# A nanobody interface with coactosin-like protein

Target, coactosin-like protein: MATKIDKEACRAAYNLVRDDGSAVIWVTFKYDGSTIVPGEQGAEYQDFIQECTDDVRLFAFVRFTTGDAMSKRSKFALITWIGENVSGLQRAKTGTDKTLVKEVVQVPSASADDETCDAESPSLFRAHL

Starting binder, a nanobody (VHH): EVQLLESGGGLVQPGGSLRLSCAASGRTPSILMTGWFRQAPGKGREFVATIRSGDGSTYYGDSVKGRFTISRDNSKNTAYLQMNSLRAEDTAVYYCAATHAYTKNYRDPEFYAYWGQGTQVTVSS

The site comprised a target strand from P38 to G42, neighbouring helices bearing E8, A9, A12, L16 and D47, and loop residues D6, A23, V24 and A43. The binder's CDR3 lay along the strand, while CDR1 reached target D6 and E8. Numbering is sequential along each chain and follows no antibody scheme.

All structures and binding outcomes here were computed, not measured. Each mutant was made from, and compared with, the baseline, meaning the best design up to that point. Changes always refer to binder residues.

## CDR3 along the target strand

In terms of predicted binding, T99V in CDR3 was a step backward from the starting design. The threonine had hydrogen-bonded to target Q41, whereas valine, similar in size but lacking the hydroxyl, only grazed target L16 and Q41. Binder A101 also lost its backbone hydrogen bond to Q41, which may have added to the cost in this background.

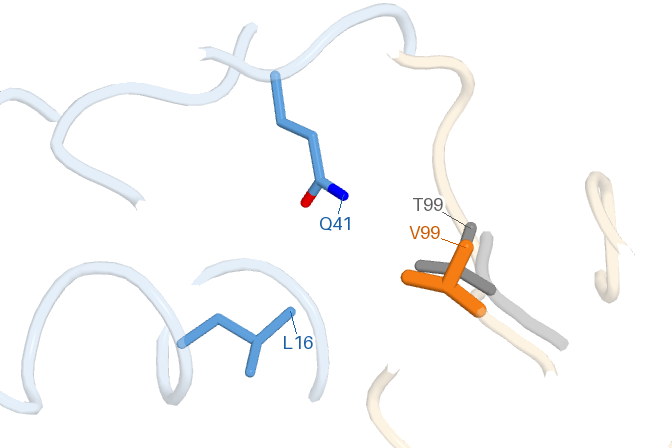
T99V beside target L16 and Q41, with the old side chain gray, the new one orange and target residues blue. These views use one predicted model apiece and draw its polar contacts as dashes; only those that persist from model to model count as bonds in the text.

With H100Y present, the binder's modelled hold on the target loosened sharply. The histidine had packed against target A9 and P38, between helix and strand, and the mutant could not be placed with confidence. The larger tyrosine ring may have fitted that space poorly.

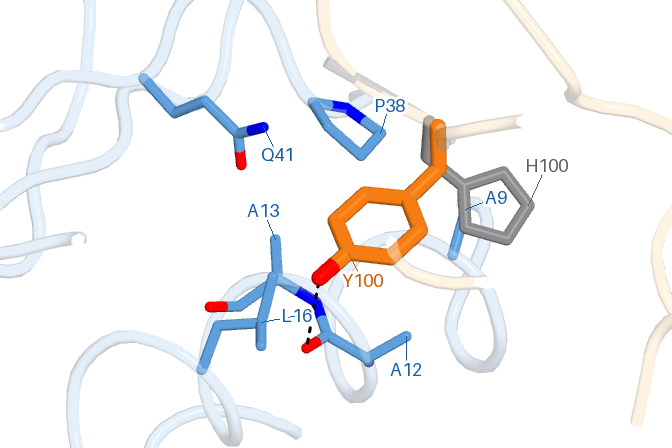
H100Y among target A9, A12, A13, L16, P38 and Q41.

For the mutant combining A101G, Y102F and Y114E, predicted affinity fell steeply, and no reliable pose emerged. Binder A101 had packed on target E40 and Q41, Y102 had paired its backbone with target G39 and Q41, and Y114 had brushed target A12. Glycine could have made the paired segment too flexible, but the three changes were not separated.

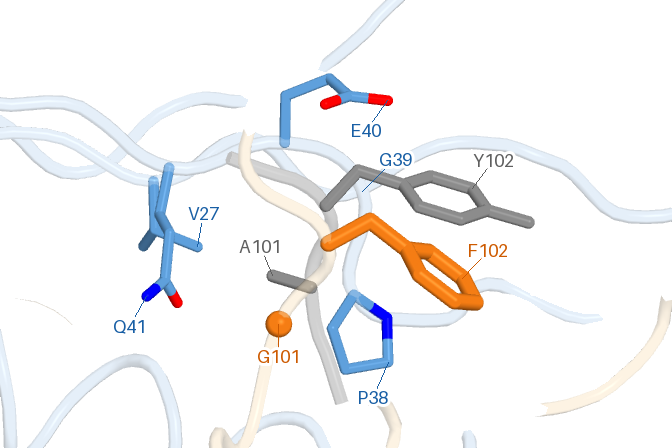
Y102F and A101G near target V27 and the strand from P38 to Q41.

N105D rendered the binder less sticky in the model. The asparagine had made only glancing contact with target G42 and A43, and the aspartate gained a hydrogen bond to the A43 backbone. That bond did not explain the decline, although added negative charge near an acidic surface might have.

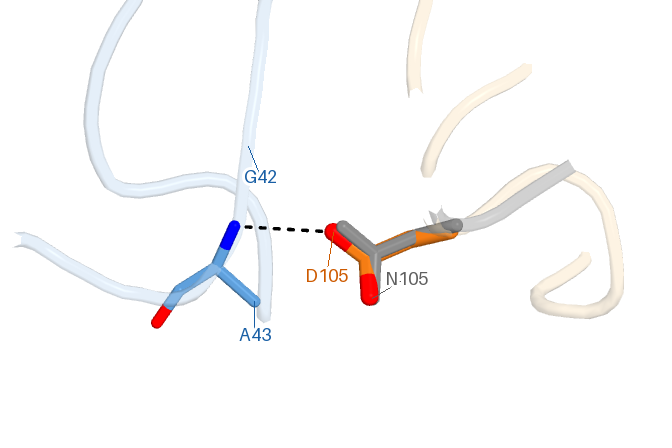
N105D next to target G42 and A43.

## CDR1 and the flanks of CDR3

The next change, P29D in CDR1, hurt predicted binding. Neither residue kept a steady contact with the target, so the contacts offered no explanation. Proline restricts the backbone, and its removal may have altered the loop's shape.

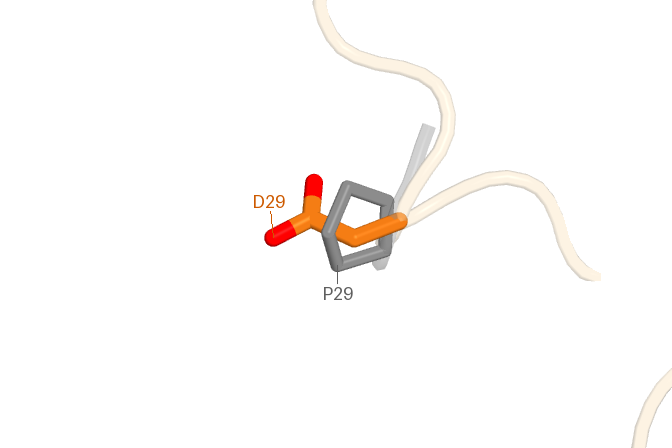
P29D, with no target residue close enough to be drawn.

In terms of computed binding, Y102F, F111R and Y114G together were a large step backward, leaving the pose uncertain. Binder F111 had spread across target A23, V24, Q41, G42 and A43, a largely uncharged patch that would seem ill suited to arginine. However, the strand-pairing Y102 and peripheral Y114 changed too, so no single cause could be assigned.

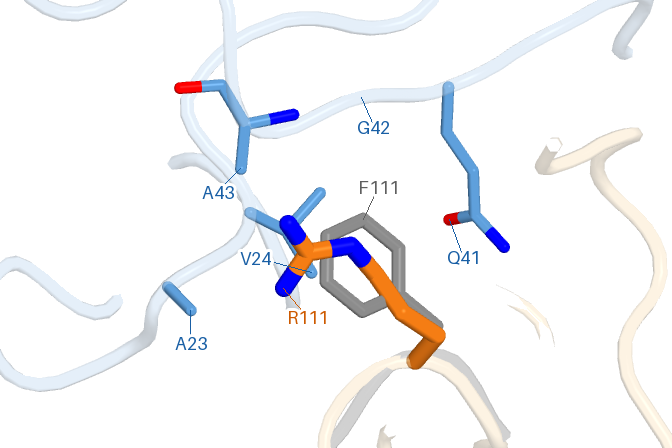
F111R laid onto the earlier design's pose, beside target A23, V24, Q41, G42 and A43.

Once T103V, E110Q and A113G were introduced, the predicted hold weakened greatly and no dependable pose remained. Binder T103 and E110 had hydrogen-bonded to the backbones of target Q41 and A23, respectively, while A113 had lightly touched target L16. Valine could not supply the threonine's bond, one plausible contributor among the three changes.

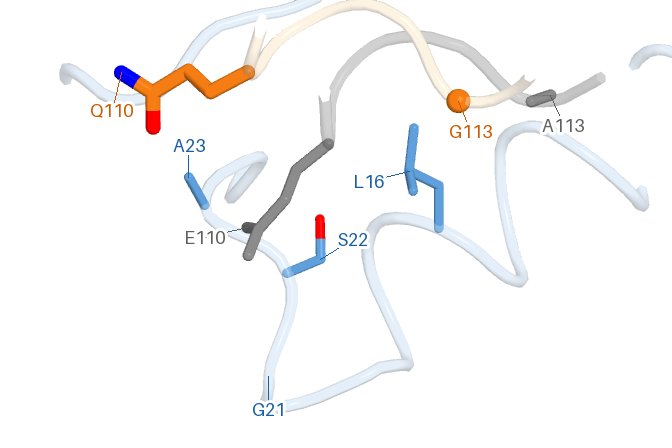
E110Q and A113G near target L16, G21, S22 and A23.

For the mutant carrying M33L, N105D and F111M, predicted affinity rose, and all three changes entered the baseline. Binder position 33, in CDR1, had no steady target contact before or after. M111 covered less surface than phenylalanine but kept the packing on target A23 and V24 and the backbone hydrogen bond to target Q41. Binder D105 sat close to the like-charged target D47.

Elsewhere, binder H100 traded target A9 and P38 for A12, binder E110 gained packing on target A23, and binder E1 lost its backbone bond to target E8. Because N105D alone had been unfavourable, the gain presumably depended on one or both of its companions.

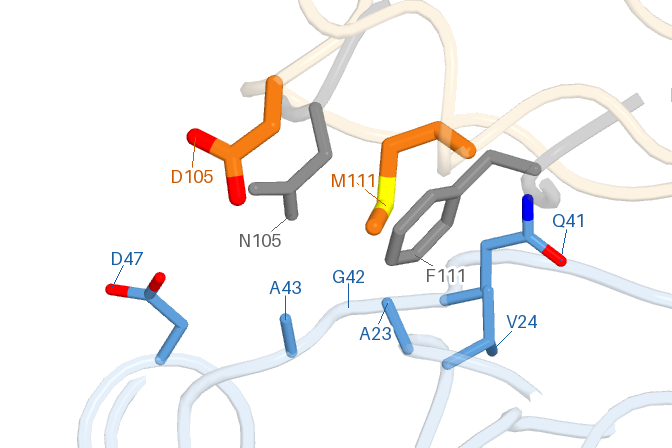
F111M and N105D with target A23, V24, Q41, G42, A43 and D47.

## Polar contacts and the edge of the site

T103Q made the binder far less sticky by prediction, with no trustworthy pose. The threonine had both packed on target Q41 and hydrogen-bonded to its backbone. Glutamine is also polar but reaches farther, suggesting that the position needed a hydrogen-bonding group close to the main chain.

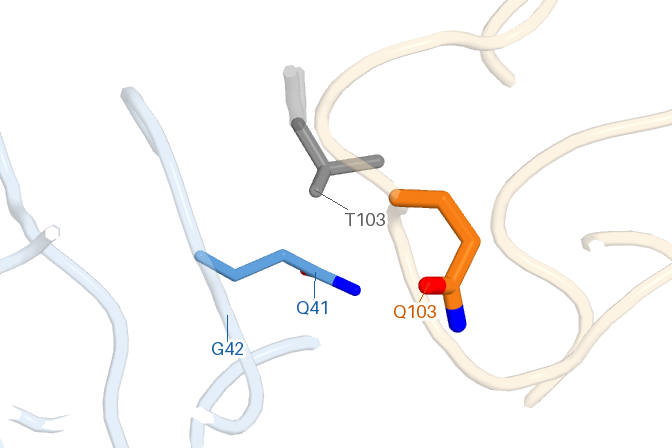
T103Q beside target Q41 and G42.

Another CDR3 change, H100N, badly hurt modelled binding and left the binder's placement unresolved. In this baseline the histidine had packed on target A12. Since both a smaller amide and the larger tyrosine fared poorly, the position seemed to favour the particular size and shape of the histidine ring.

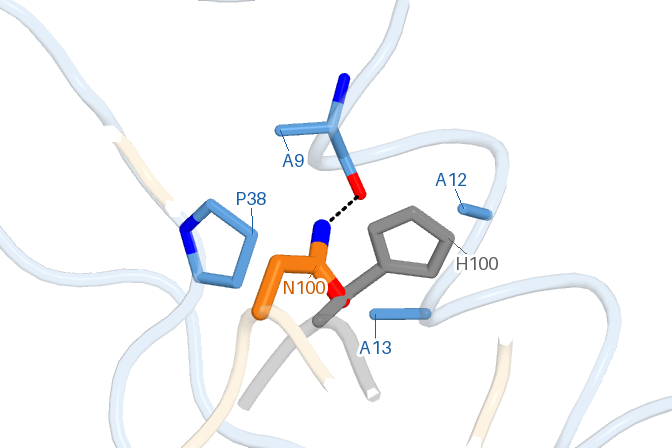
H100N among target A9, A12, A13 and P38.

In terms of predicted binding, L32S in CDR1 was an improvement, and it was carried forward. The leucine had only skimmed target P38 and G39, and serine made no steady contact. Meanwhile, binder E1 regained its backbone bond to target E8, binder R27 formed a salt bridge with target D6, and binder H100 returned from target A12 to A9. Trimming a marginal side chain may have let the neighbouring residues settle more favourably.

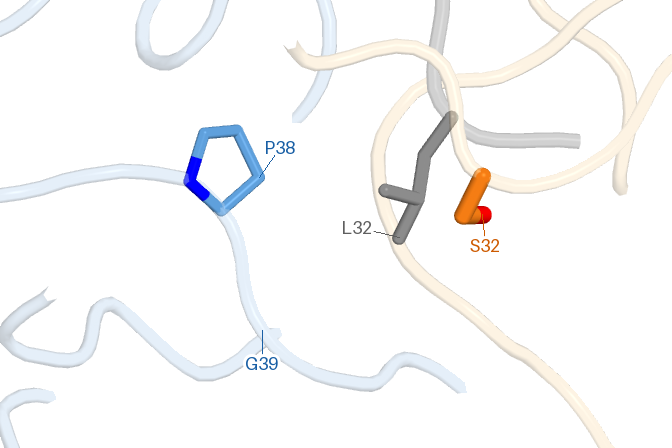
L32S near target P38 and G39.

With E110I in CDR3, the computed hold slackened markedly, and the model found no convincing pose. The glutamate had packed on target S22 and A23 and hydrogen-bonded to the A23 backbone. A branched hydrocarbon probably suited this loop edge less well than a flexible, polar side chain.

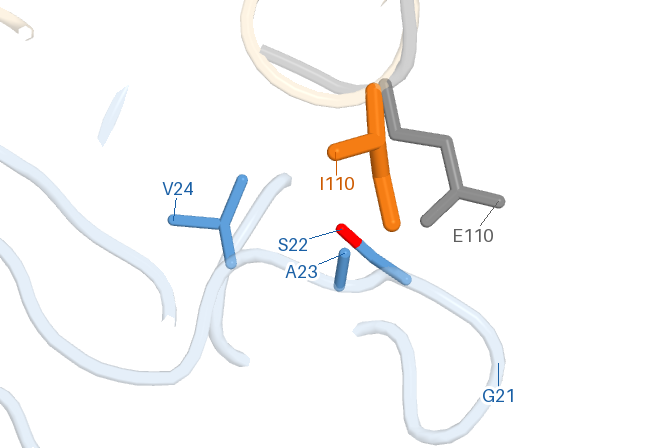
E110I laid onto the earlier design's pose, beside target G21, S22, A23 and V24.

For the S30N, T99R and A113L mutant, predicted affinity dropped heavily, without a well-defined pose. Binder S30 had lightly contacted target D6 and A9, T99 had hydrogen-bonded to target Q41, and A113 had packed on target L16. Every replacement was larger, so crowding was plausible, although its source was not isolated.

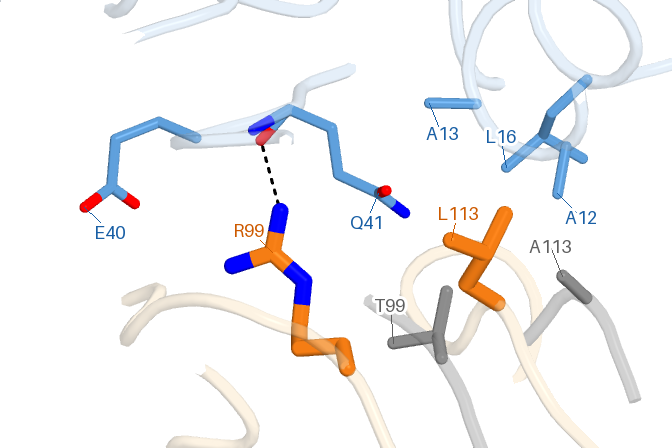
T99R and A113L near target A12, A13, L16, E40 and Q41.

K104E left the binder much less sticky in the prediction, and its position on the target became uncertain. The lysine had formed a salt bridge with target D47. Reversing the charge presumably replaced attraction with repulsion, in a spot where binder D105 already placed an acid nearby.

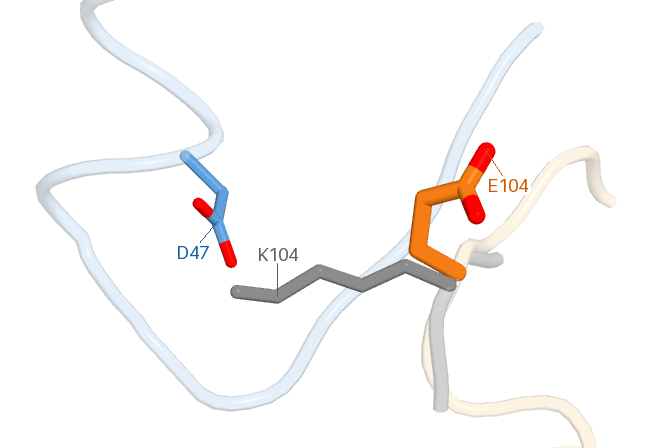
K104E laid onto the earlier design's pose, beside target D47.

In CDR1, the change T28K greatly harmed predicted binding. Neither threonine nor lysine made a steady target contact, so the contacts did not account for the loss. Adding positive charge to the loop near target D6 and E8 was evidently not enough to help.

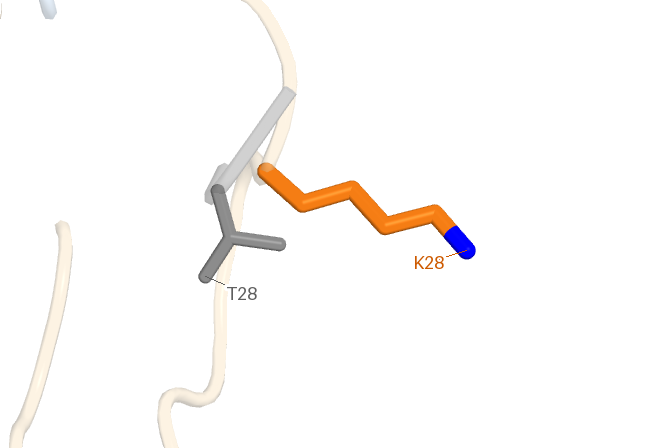
T28K, with no target residue within drawing range.

## The base and tip of CDR3

In terms of predicted binding, T99V on the current baseline was an improvement, and it was retained. Valine again gave up the hydrogen bond to target Q41 and merely brushed that residue. Binder E110 lost its bond to the target A23 backbone, and binder M111 its packing on target A43. These losses did not explain the gain, but the contrast with the earlier T99V mutant suggested that the effect depended on the surrounding sequence.

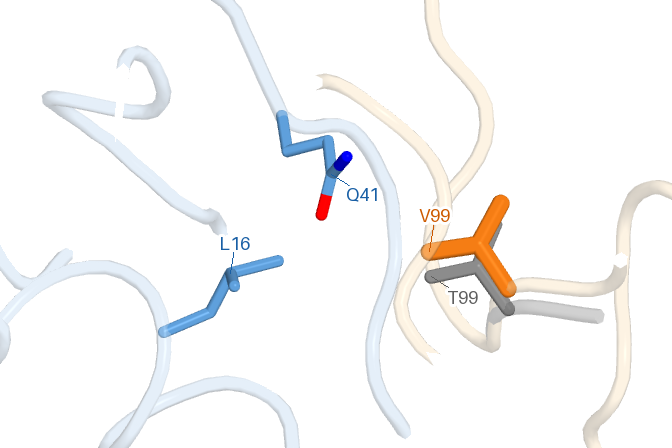
T99V beside target L16 and Q41.

When T28A, V99T and D105Y were combined, the modelled hold loosened severely. Binder Y105 replaced the like-charge pairing with a hydrogen bond to target D47 and packed on target G42, while binder E110 and M111 recovered their lost contacts. Binder A28 lacked the threonine's faint contact with target D6 and A9, and the restored T99 only grazed target L16 and Q41. The apparently better contacts did not explain the result, and no change could be singled out.

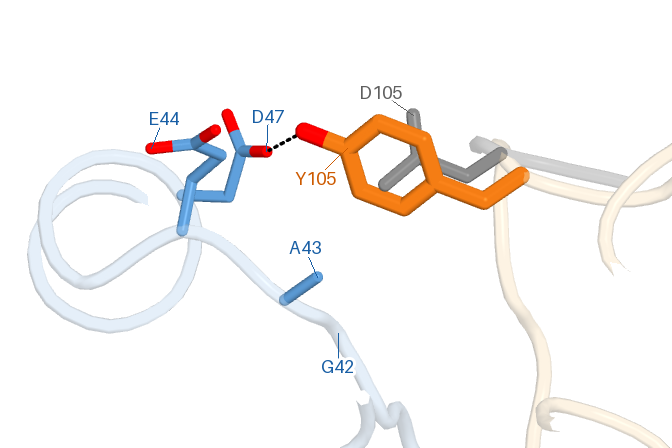
D105Y with target G42, A43, E44 and D47.

For the A101L mutant, predicted affinity fell far below the baseline. Leucine kept the alanine's packing on target E40 and Q41 and added P38, and binder K104 gained a hydrogen bond to target Q50. However, binder H100 lost its packing on target A9 and P38, and binder Y102 lost its backbone bond to target G39. The extra bulk seemed to pry its neighbours away from the target.

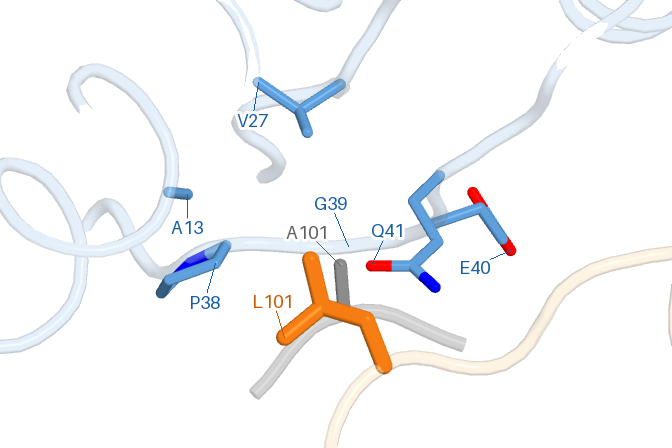
A101L among target A13, V27 and the strand from P38 to Q41.

## The interface as a whole

The best design carried L32S, M33L, T99V, N105D and F111M. It was predicted to bind far better than the starting nanobody, with a confidently modelled interface.

Its sequence: EVQLLESGGGLVQPGGSLRLSCAASGRTPSISLTGWFRQAPGKGREFVATIRSGDGSTYYGDSVKGRFTISRDNSKNTAYLQMNSLRAEDTAVYYCAAVHAYTKDYRDPEMYAYWGQGTQVTVSS

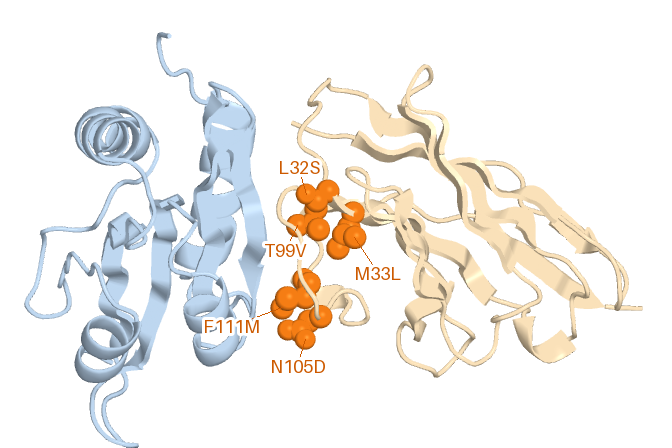
The whole final complex, with the target pale blue, the binder pale orange and the side chains that differ from the start shown as orange spheres.

The predictions favoured a CDR3 lying closely along the target strand, with binder Y102 pairing its backbone to target G39 and Q41. Around it, they preferred histidine at binder position 100 against target A9 and P38, a small alanine at 101, a short hydroxyl-bearing threonine at 103 for the target Q41 backbone, and a positive lysine at 104 for target D47. Glutamate at 110 and a hydrophobic residue such as methionine at 111 covered target A23 and V24, while binder S30 hydrogen-bonded to target D6.

Predicted gains came from a smaller residue at binder position 32 and from context-dependent changes, with V99 and D105 appearing in improved designs only alongside other substitutions. The predictions argued against added bulk at binder positions 100, 101 and 103, asparagine at 100, an acid at 104 and isoleucine at 110. They also disfavoured T28K and P29D, although neither position held the target steadily, and additional contacts alone were no guide to stronger predicted binding.